A glutamate in a surface loop stands out on this target, the SH3b domain-containing protein from Moraxella pluranimalium: the starting antibody Fv meets it with lysines and a tryptophan.

Target sequence: MLMPSISHARPQCYVDDPTGTPLNVRSTPNGQVIGRLKNGEPLFIIGDAIDSRGRAWLKIIYDTPNGGVEAYIYGEYYSCLDT

Starting design: VH: EVQLVESGAEVKKPGASVKVSCKASGYTFTNFKIHWVRQAPGQRLEWMGWILGFSPFAKYSQKFQDRVTITRDTSASTAYMELSSLRSEDTAIYYCARERGLEKESIGSTNGHFLAYWGQGTLVTVSS VL: QSALTQPASVSGSPGQSITISCTGTSSDVRNLLGLSWFQQHPGKAPKLMLYDVSERSSGVSSRFSGSKSGNTASLTISGLQAEDEADYYCSSITRDAVRVFGGGTKLTVL

Predicted structure:
């Protein structure tokens, strides 16, 4: 039996950066950049974290060619569907 | 329908603190930021800061960062703004506001961050 | 002192068109990122009228329109009506995602 992938979920939240720049995806809060997301890309938010400087990060499932990994984005650049 | 209902008017003395609440309903509270904006009598709107829905992290206007604390209680769907060391010039109406959010058609358009929903405002009067 | 400059007042007669300007004067708001317009009647909360320069918020009359040229945005109200008498504020977002409001414009309908 094939299990549904993360890409078949209906995300409620998306990258929404009013400054227009791509959003860095990091392996740890404020850590190594492992990817980038553009405005309109879906976010699968599973939690939050605070970095050593007190800044908020959203914990997400980030899709890679080898499956989803836990990753972090800076916590102000999202908007959700109002349903 | 989205509603933001703020706590009642407050009268304070200089040096005191005030904590205004903003009870949200009609949406998934953790999905949306809440902003705080104030307006002194006859003056412009002045942004104070916001709090994330998914996290207790708040961002503050540089003007207010030493005196304002924004918090939330997700189990009560309520945001709070506390302003300390009050002065007479802090007499104002304090509004909470929620971002517009997205519709299916607006995904990718950067249109989710605009302040579409507002509380009724809380008058805080600071007088000796 | 406001990085977003608006005229203090504008007036018009019923049925006319009027325009309210909003100019970004500092480097962090000069490009008018996230430009929006709010209407505020006395004793009421602000109401979002236009967002992203020209997009009308839900339920807003097509008499309200917006544009931007260079560092100046404009709110135009056509077919002016008595209920349009209010304060109008522009707002923008800095490069650091900080919200800024203009000084406001009082619209009087004569």
């Amino acid at each position: 039996m094939l299990m549904p992938s993360i890409s078949h979920a209906r995300p409620q939240c998306y990258v929404d950066d009013p400054t227009g720049t791509p959003l860095n995806v990091r392996s740890t809060p404020n850590g190594q950049v492992i990817g980038r997301l553009k405005n309109g890309e879906p976010l699968f938010i599973i939690g939050d974290a605070i970095d050593s400087r007190g800044r908020a990060w959203l914990k997400i499932i980030y899709d890679t060619p080898n499956g989803g990994v836990e990753a972090y984005i800076y916590g102000e650049y999202y908007s959700c569907l109002d349903t | 329908e989205v509603q933001l209902v703020e706590s009642g008017a407050e009268v304070k003395k200089p040096g005191a603190s005030v904590k205004v609440s903003c009870k949200a309903s009609g949406y998934t509270f953790t999905n949306f930021k809440i902003h705080w904006v104030r307006q002194a009598p006859g003056q412009r709107l002045e942004w104070m800061g916001w709090i994330l829905g998914f996290s207790p992290f708040a961002k503050y206007s540089q003007k207010f960062q030493d005196r304002v604390t924004i918090t939330r209680d997700t189990s009560a769907s309520t945001a709070y703004m506390e302003l300390s060391s009050l002065r007479s010039e802090d007499t104002a109406i304090y509004y909470c506001a929620r971002e517009r959010g997205l519709e299916k058609e607006s995904i990718g358009s950067t249109n989710g961050h605009f302040l579409a929903y507002w509380g009724q405002g809380t008058l805080v009067t600071v007088s000796s | 002192q406001s990085a977003l400059t608006q005229p203090a007042s504008v007036s018009g007669s019923p049925g006319q068109s009027i325009t309210i300007s909003c100019t970004g004067t500092s480097s962090d708001v000069r490009n008018l990122l996230g430009l929006s317009w709010f209407q505020q009647h006395p004793g009421k909360a602000p109401k979002l009228m236009l967002y992203d320069v020209s997009e009308r918020s839900s339920g807003v009359s097509s008499r309200f329109s917006g544009s931007k040229s260079g560092n100046t945005a404009s709110l135009t109200i056509s077919g002016l009506q008595a209920e349009d008498e209010a304060d109008y504020y522009c707002s923008s977002i800095t490069r650091d995602a900080v919200r800024v409001f203009g000084g406001g414009t009082k619209l009087t309908v004569l």

That glutamate is the target's Glu76, with numbering sequential along each chain. All structures and binding changes here come from computer modelling, and none has been measured. Each trial is compared with the parent, the best design so far.

## Trial 1: Lys59 and Arg98

The edits are heavy-chain Lys59→Asn in CDR-H2 and Arg98→His in CDR-H3. The old residues form salt bridges with target Glu76 and Asp82, respectively. The variant is predicted to bind far more weakly, and cannot be placed reliably on the target. Losing both charge pairs is the likely cause, though their shares cannot be separated.

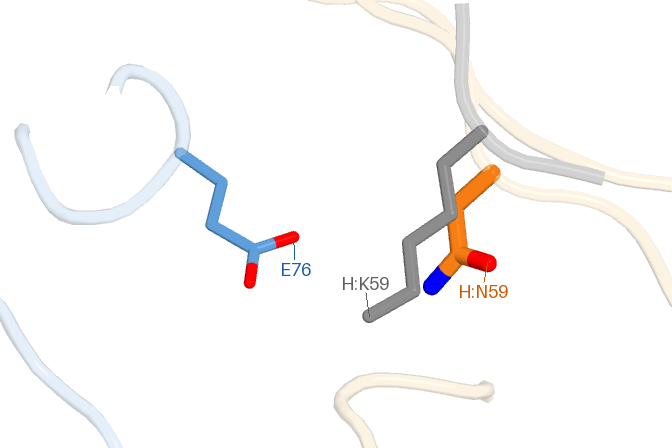
Heavy-chain Lys59→Asn overlaid on the parent's pose near Glu76, with the old side chain gray, the new one orange and the target blue. These views use one predicted model apiece and draw its polar contacts as dashes; a bond that most other predictions lack is treated as absent in the text.

## Trial 2: Phe32 and Arg98

Heavy-chain Phe32→Thr changes a CDR-H1 ring lying against target Cys80 and Asp82, while Arg98→Tyr replaces Asp82's salt-bridge partner. The result is a large predicted loss, with no dependable pose. Threonine probably covers less surface, and tyrosine offers the carboxylate no positive charge.

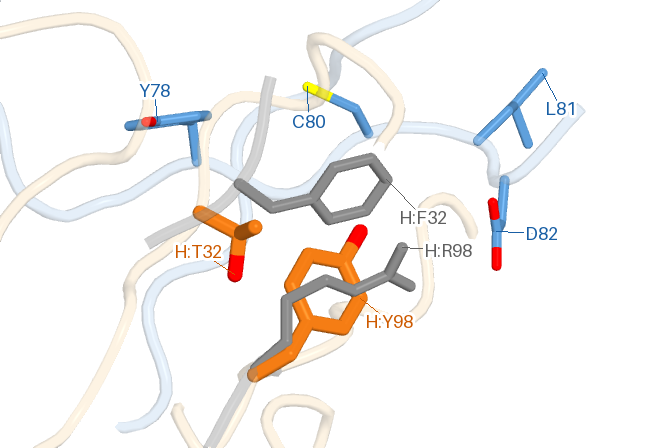
Heavy-chain Phe32→Thr and Arg98→Tyr overlaid on the parent's pose near target Tyr78, Cys80 and Asp82.

## Trial 3: Thr110 and Gly112

In heavy-chain CDR-H3, Thr110→Leu alters a residue that grazes target Asp16 and Pro18, and Gly112→Pro one whose backbone hydrogen-bonds to Asp16. The pair is expected to hurt. Leu110 settles against Pro18, but heavy-chain His113 leaves it, and Pro112 makes no lasting contact. Proline has no amide hydrogen to donate and stiffens the loop, which may outweigh the new packing.

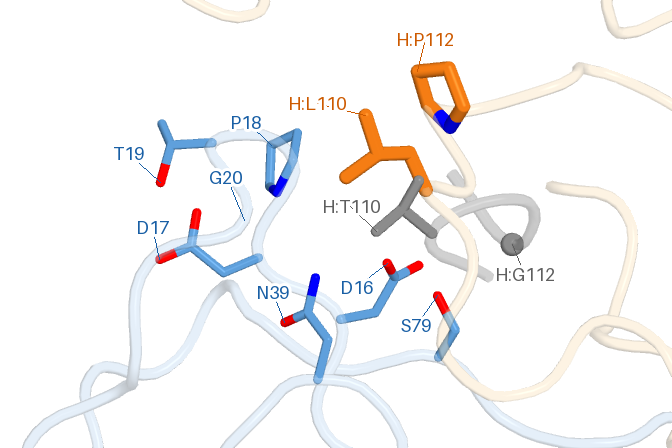
Heavy-chain Thr110→Leu and Gly112→Pro beside target Asp16, Pro18 and Asn39.

## Trial 4: Ala97

Light-chain Ala97→Asn sits in CDR-L3, where alanine only brushes target Glu76. This design is predicted to bind more tightly and becomes the parent. Asn97 hydrogen-bonds to Glu76 and rests against target Tyr77. Its amide apparently supplies the reach and the donor that a methyl group lacks.

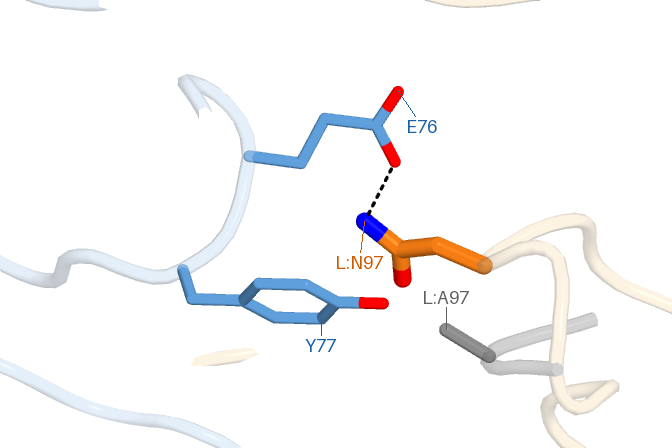
Light-chain Ala97→Asn beside target Glu76 and Tyr77.

## Trial 5: Leu52 and Ser55

Heavy-chain Leu52→Arg and Ser55→Gln both fall in CDR-H2, where leucine contacts target Tyr78 and serine hydrogen-bonds to target Asp48. Weaker binding is predicted. Arg52 adds hydrogen bonds to Tyr78, but Gln55 loses the one to Asp48, and heavy-chain Lys33 loses its bond to the Tyr78 backbone. The longer side chains may unsettle a loop that already fits.

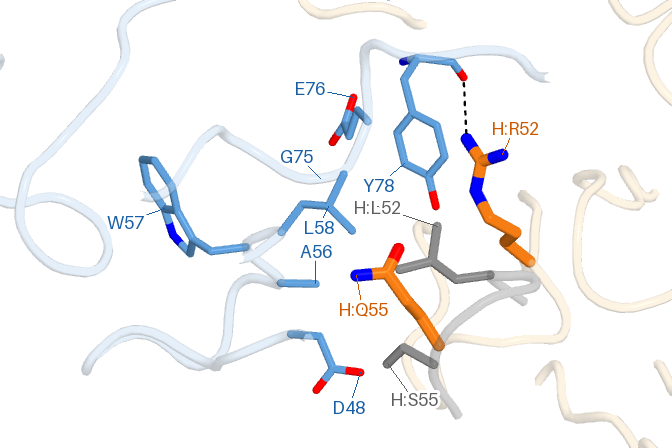
Heavy-chain Leu52→Arg and Ser55→Gln near target Asp48, Gly75 and Tyr78.

## Trial 6: Lys104 and Asn111

Heavy-chain Lys104→Arg changes a CDR-H3 residue close to the like-charged target Arg10, and Asn111→Ser one that scarcely reaches target Asp16. Together they give a predicted gain, and both enter the parent. Arg104 remains near that positive charge but now lies against Arg10 and target Leu81, while Ser111 hydrogen-bonds to Asp16. Heavy-chain Tyr117 and light-chain Leu33 also gain packing. The flat guanidinium, the compact hydroxyl or both could be responsible.

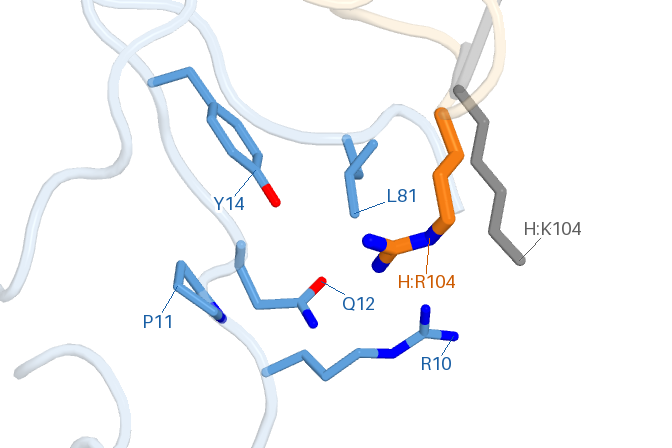
Heavy-chain Lys104→Arg near target Arg10, Tyr14 and Leu81.

## Trial 7: Phe54 and Gly112

Heavy-chain Phe54→Leu replaces a CDR-H2 ring nestled among target Asp48, Ala56, Leu58, Gly75 and Tyr78. With it comes Gly112→Asp, at the backbone bond to target Asp16. Predicted binding falls sharply, and no convincing pose emerges. Leucine may underfill the ring's space, and the new carboxylate may repel Asp16.

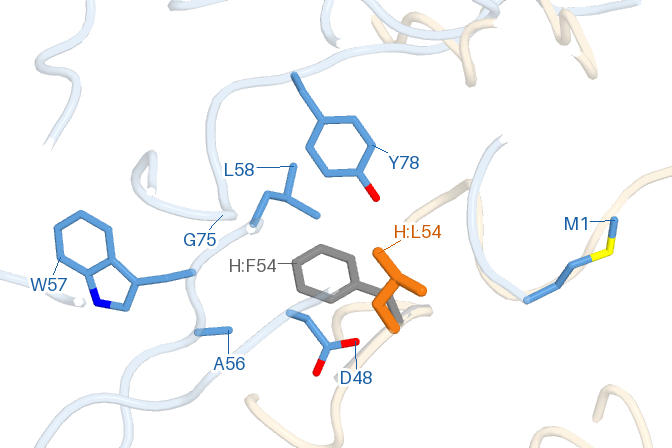
Heavy-chain Phe54→Leu overlaid on the parent's pose among target Ala56, Leu58 and Tyr78.

## Trial 8: Leu52

Heavy-chain Leu52→Tyr is made alone, at a residue that now only skims target Ala56, Gly75 and Glu76. It is expected to hurt badly. Tyr52 does hydrogen-bond to the backbone of Gly75 and Glu76 and contact target Tyr78. However, heavy-chain Leu102 loses its packing with target Cys80, and Arg104 with target Arg10 and Leu81. The rigid ring may make room for itself by shifting CDR-H3's hold.

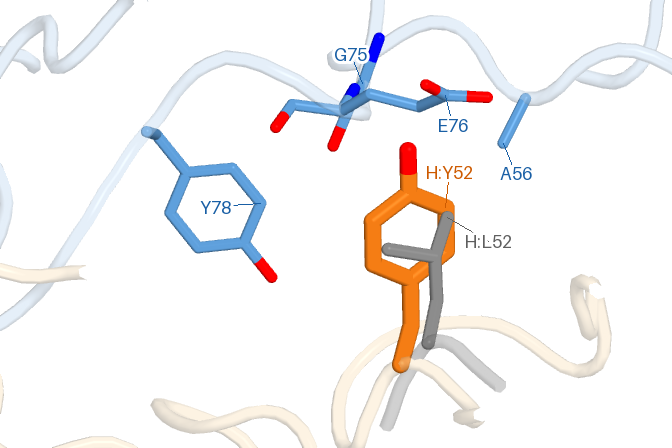
Heavy-chain Leu52→Tyr beside target Gly75, Glu76 and Tyr78.

## Trial 9: Gly112

Heavy-chain Gly112→Ser adds a small side chain where the backbone bonds to target Asp16. The outcome is a predicted loss. That bond survives, although heavy-chain Tyr117 stops packing against target Asp82. The local contacts do not explain this; perhaps the loop needs glycine's conformational freedom.

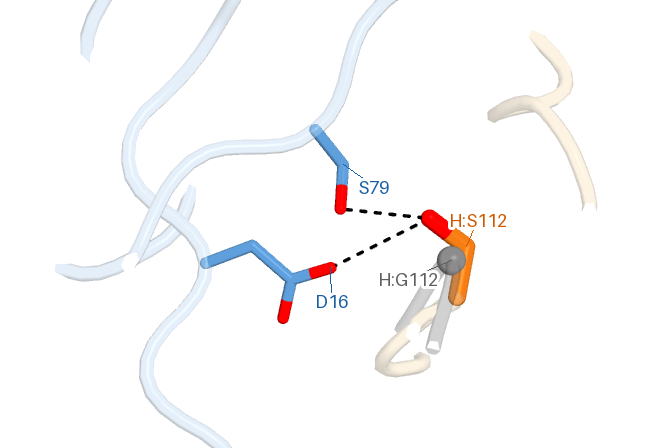
Heavy-chain Gly112→Ser near target Asp16 and Ser79.

## Trial 10: Lys59 and Ile107

Heavy-chain Lys59→Arg changes the salt-bridge partner of target Glu76, and Ile107→Leu a CDR-H3 residue touching target Tyr14, Gly40 and Leu81. Predicted binding is essentially unchanged, so the parent stays. Arg59 keeps the bridge and adds a hydrogen bond to target Tyr74, whereas Leu107 retains only Tyr14. Either both edits are neutral or their effects cancel.

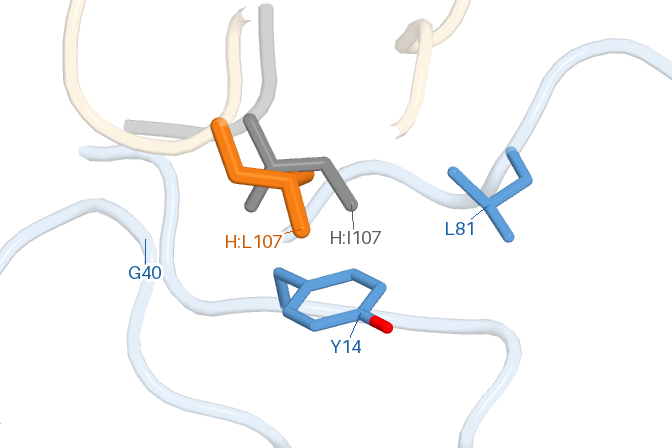
Heavy-chain Ile107→Leu near target Tyr14, Gly40 and Leu81.

## Trial 11: His113 and Asn97

Heavy-chain His113→Tyr alters a residue that lies on target Pro18 and hydrogen-bonds to the Asp16 backbone. Light-chain Asn97→Leu replaces the amide bonded to target Glu76. The variant is predicted to bind more weakly. Both new residues pack against the target, but both hydrogen bonds disappear, suggesting that bulk is a poor substitute for polar pairing here.

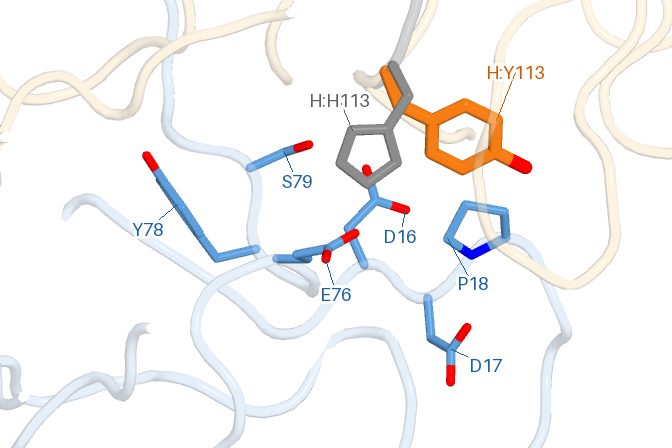
Heavy-chain His113→Tyr near target Asp16, Asp17 and Pro18.

## Trial 12: Arg98 and Tyr117

Heavy-chain Arg98→Thr and Tyr117→Phe both concern target Asp82, which the arginine holds by a salt bridge and the tyrosine by a hydrogen bond. A large predicted loss follows, and the pose becomes uncertain. Without the charge or the hydroxyl, the carboxylate is probably left unsatisfied.

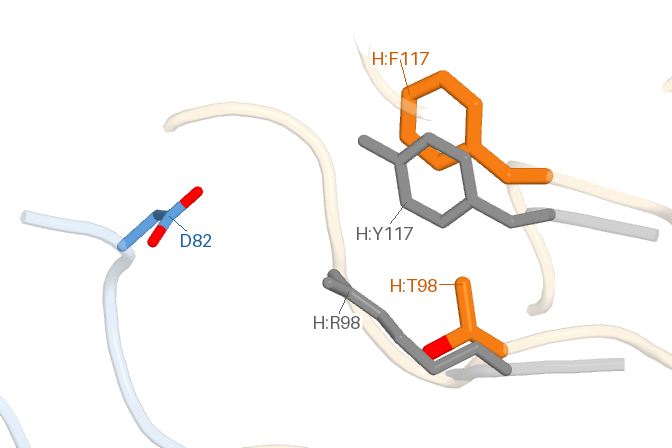
Heavy-chain Arg98→Thr and Tyr117→Phe overlaid on the parent's pose beside target Asp82.

## Trial 13: Leu52

Heavy-chain Leu52→Met revisits the light contact with target Ala56, Gly75 and Glu76. It is expected to make little difference and is not kept. Met52 reaches target Leu58, Gly75 and Tyr78, while heavy-chain Arg104 slips off target Arg10. A flexible, uncharged side chain seems easier to accommodate than tyrosine's ring.

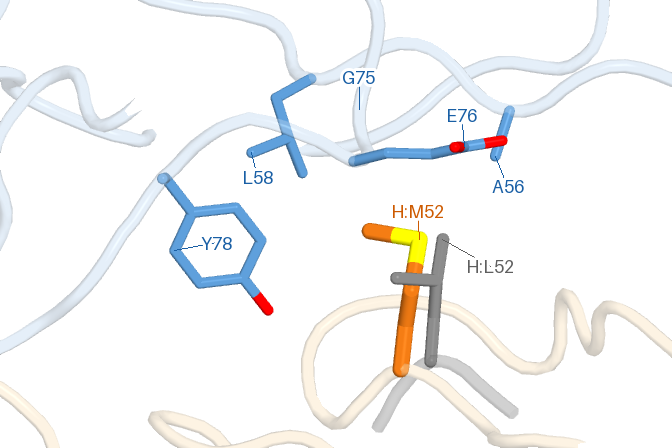
Heavy-chain Leu52→Met near target Leu58, Gly75 and Tyr78.

## Trial 14: Phe54 and Arg104

Heavy-chain Phe54→His changes the ring against target Leu58 and Tyr78, and Arg104→Gln the residue lying on target Arg10 and Leu81. The combination is expected to hurt. His54 hydrogen-bonds to Tyr78 but gives up most of phenylalanine's packing, Gln104 hardly makes contact, and heavy-chain Tyr117 releases target Asp82. Relief from charge repulsion apparently fails to repay these losses.

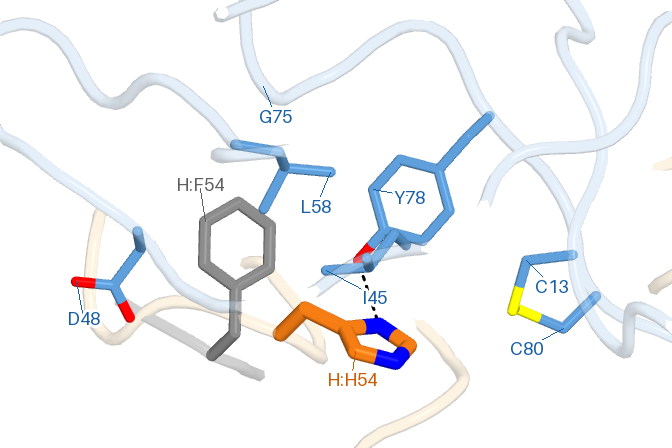
Heavy-chain Phe54→His among target Ile45, Leu58 and Tyr78.

## Trial 15: Thr30

Heavy-chain Thr30→Gly removes the side chain of a CDR-H1 residue in glancing contact with target Tyr78. No real change is predicted, and the parent stands. Glycine's contact is just as faint, so threonine probably contributes little.

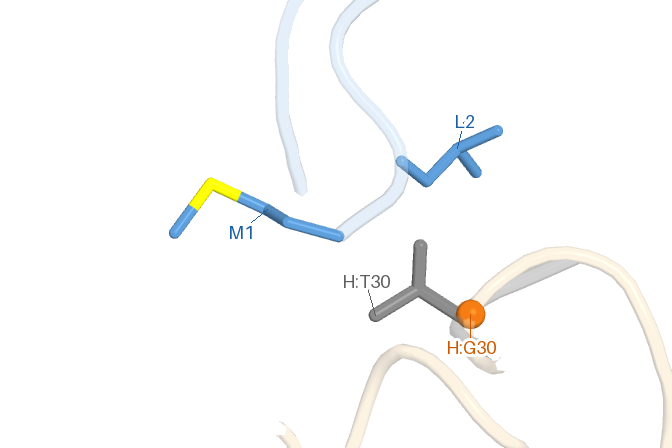
Heavy-chain Thr30→Gly near target Met1 and Leu2.

## What the target wants

The best design comes from trial 6 and carries light-chain Ala97→Asn with heavy-chain Lys104→Arg and Asn111→Ser. It is predicted to bind far more tightly than the start, with a confidently modelled interface.

Final design: VH: EVQLVESGAEVKKPGASVKVSCKASGYTFTNFKIHWVRQAPGQRLEWMGWILGFSPFAKYSQKFQDRVTITRDTSASTAYMELSSLRSEDTAIYYCARERGLERESIGSTSGHFLAYWGQGTLVTVSS VL: QSALTQPASVSGSPGQSITISCTGTSSDVRNLLGLSWFQQHPGKAPKLMLYDVSERSSGVSSRFSGSKSGNTASLTISGLQAEDEADYYCSSITRDNVRVFGGGTKLTVL

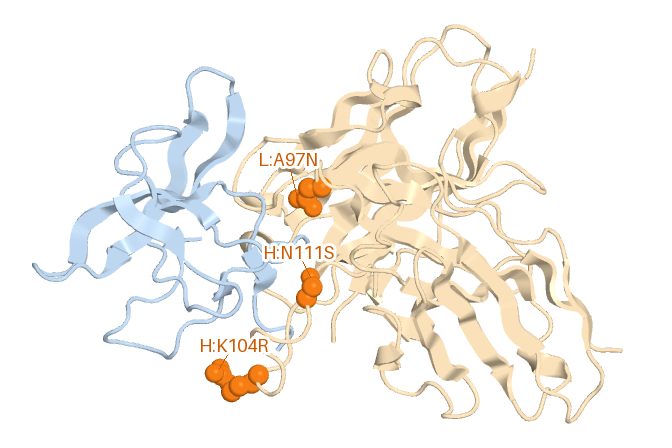
The final complex, with the target pale blue, the binder pale orange and side chains that differ from the start as orange spheres.

The predictions favor positive charges and hydrogen-bond donors facing the target's acidic residues. Glu76 pairs with lysine or arginine at heavy-chain 59 and asparagine at light-chain 97, and Asp82 with heavy-chain Arg98 and Tyr117. Asp16 is met by heavy-chain Ser111, Gly112 and His113.

Around these, the favored designs keep close packing: heavy-chain Phe54 against target Leu58 and Tyr78, and heavy-chain Leu102, Arg104 and Ile107 around target Leu81. Leu102, never varied, also pairs backbone to backbone with target Cys80 and Asp82.

The clearest things to avoid, on these predictions, are tyrosine at heavy-chain 52, where leucine or methionine fits, and replacing heavy-chain Gly112, even with serine. Every variant lacking heavy-chain Arg98 or Phe54 also fares worse, though each carries another edit. New contacts are best judged alongside what they displace elsewhere.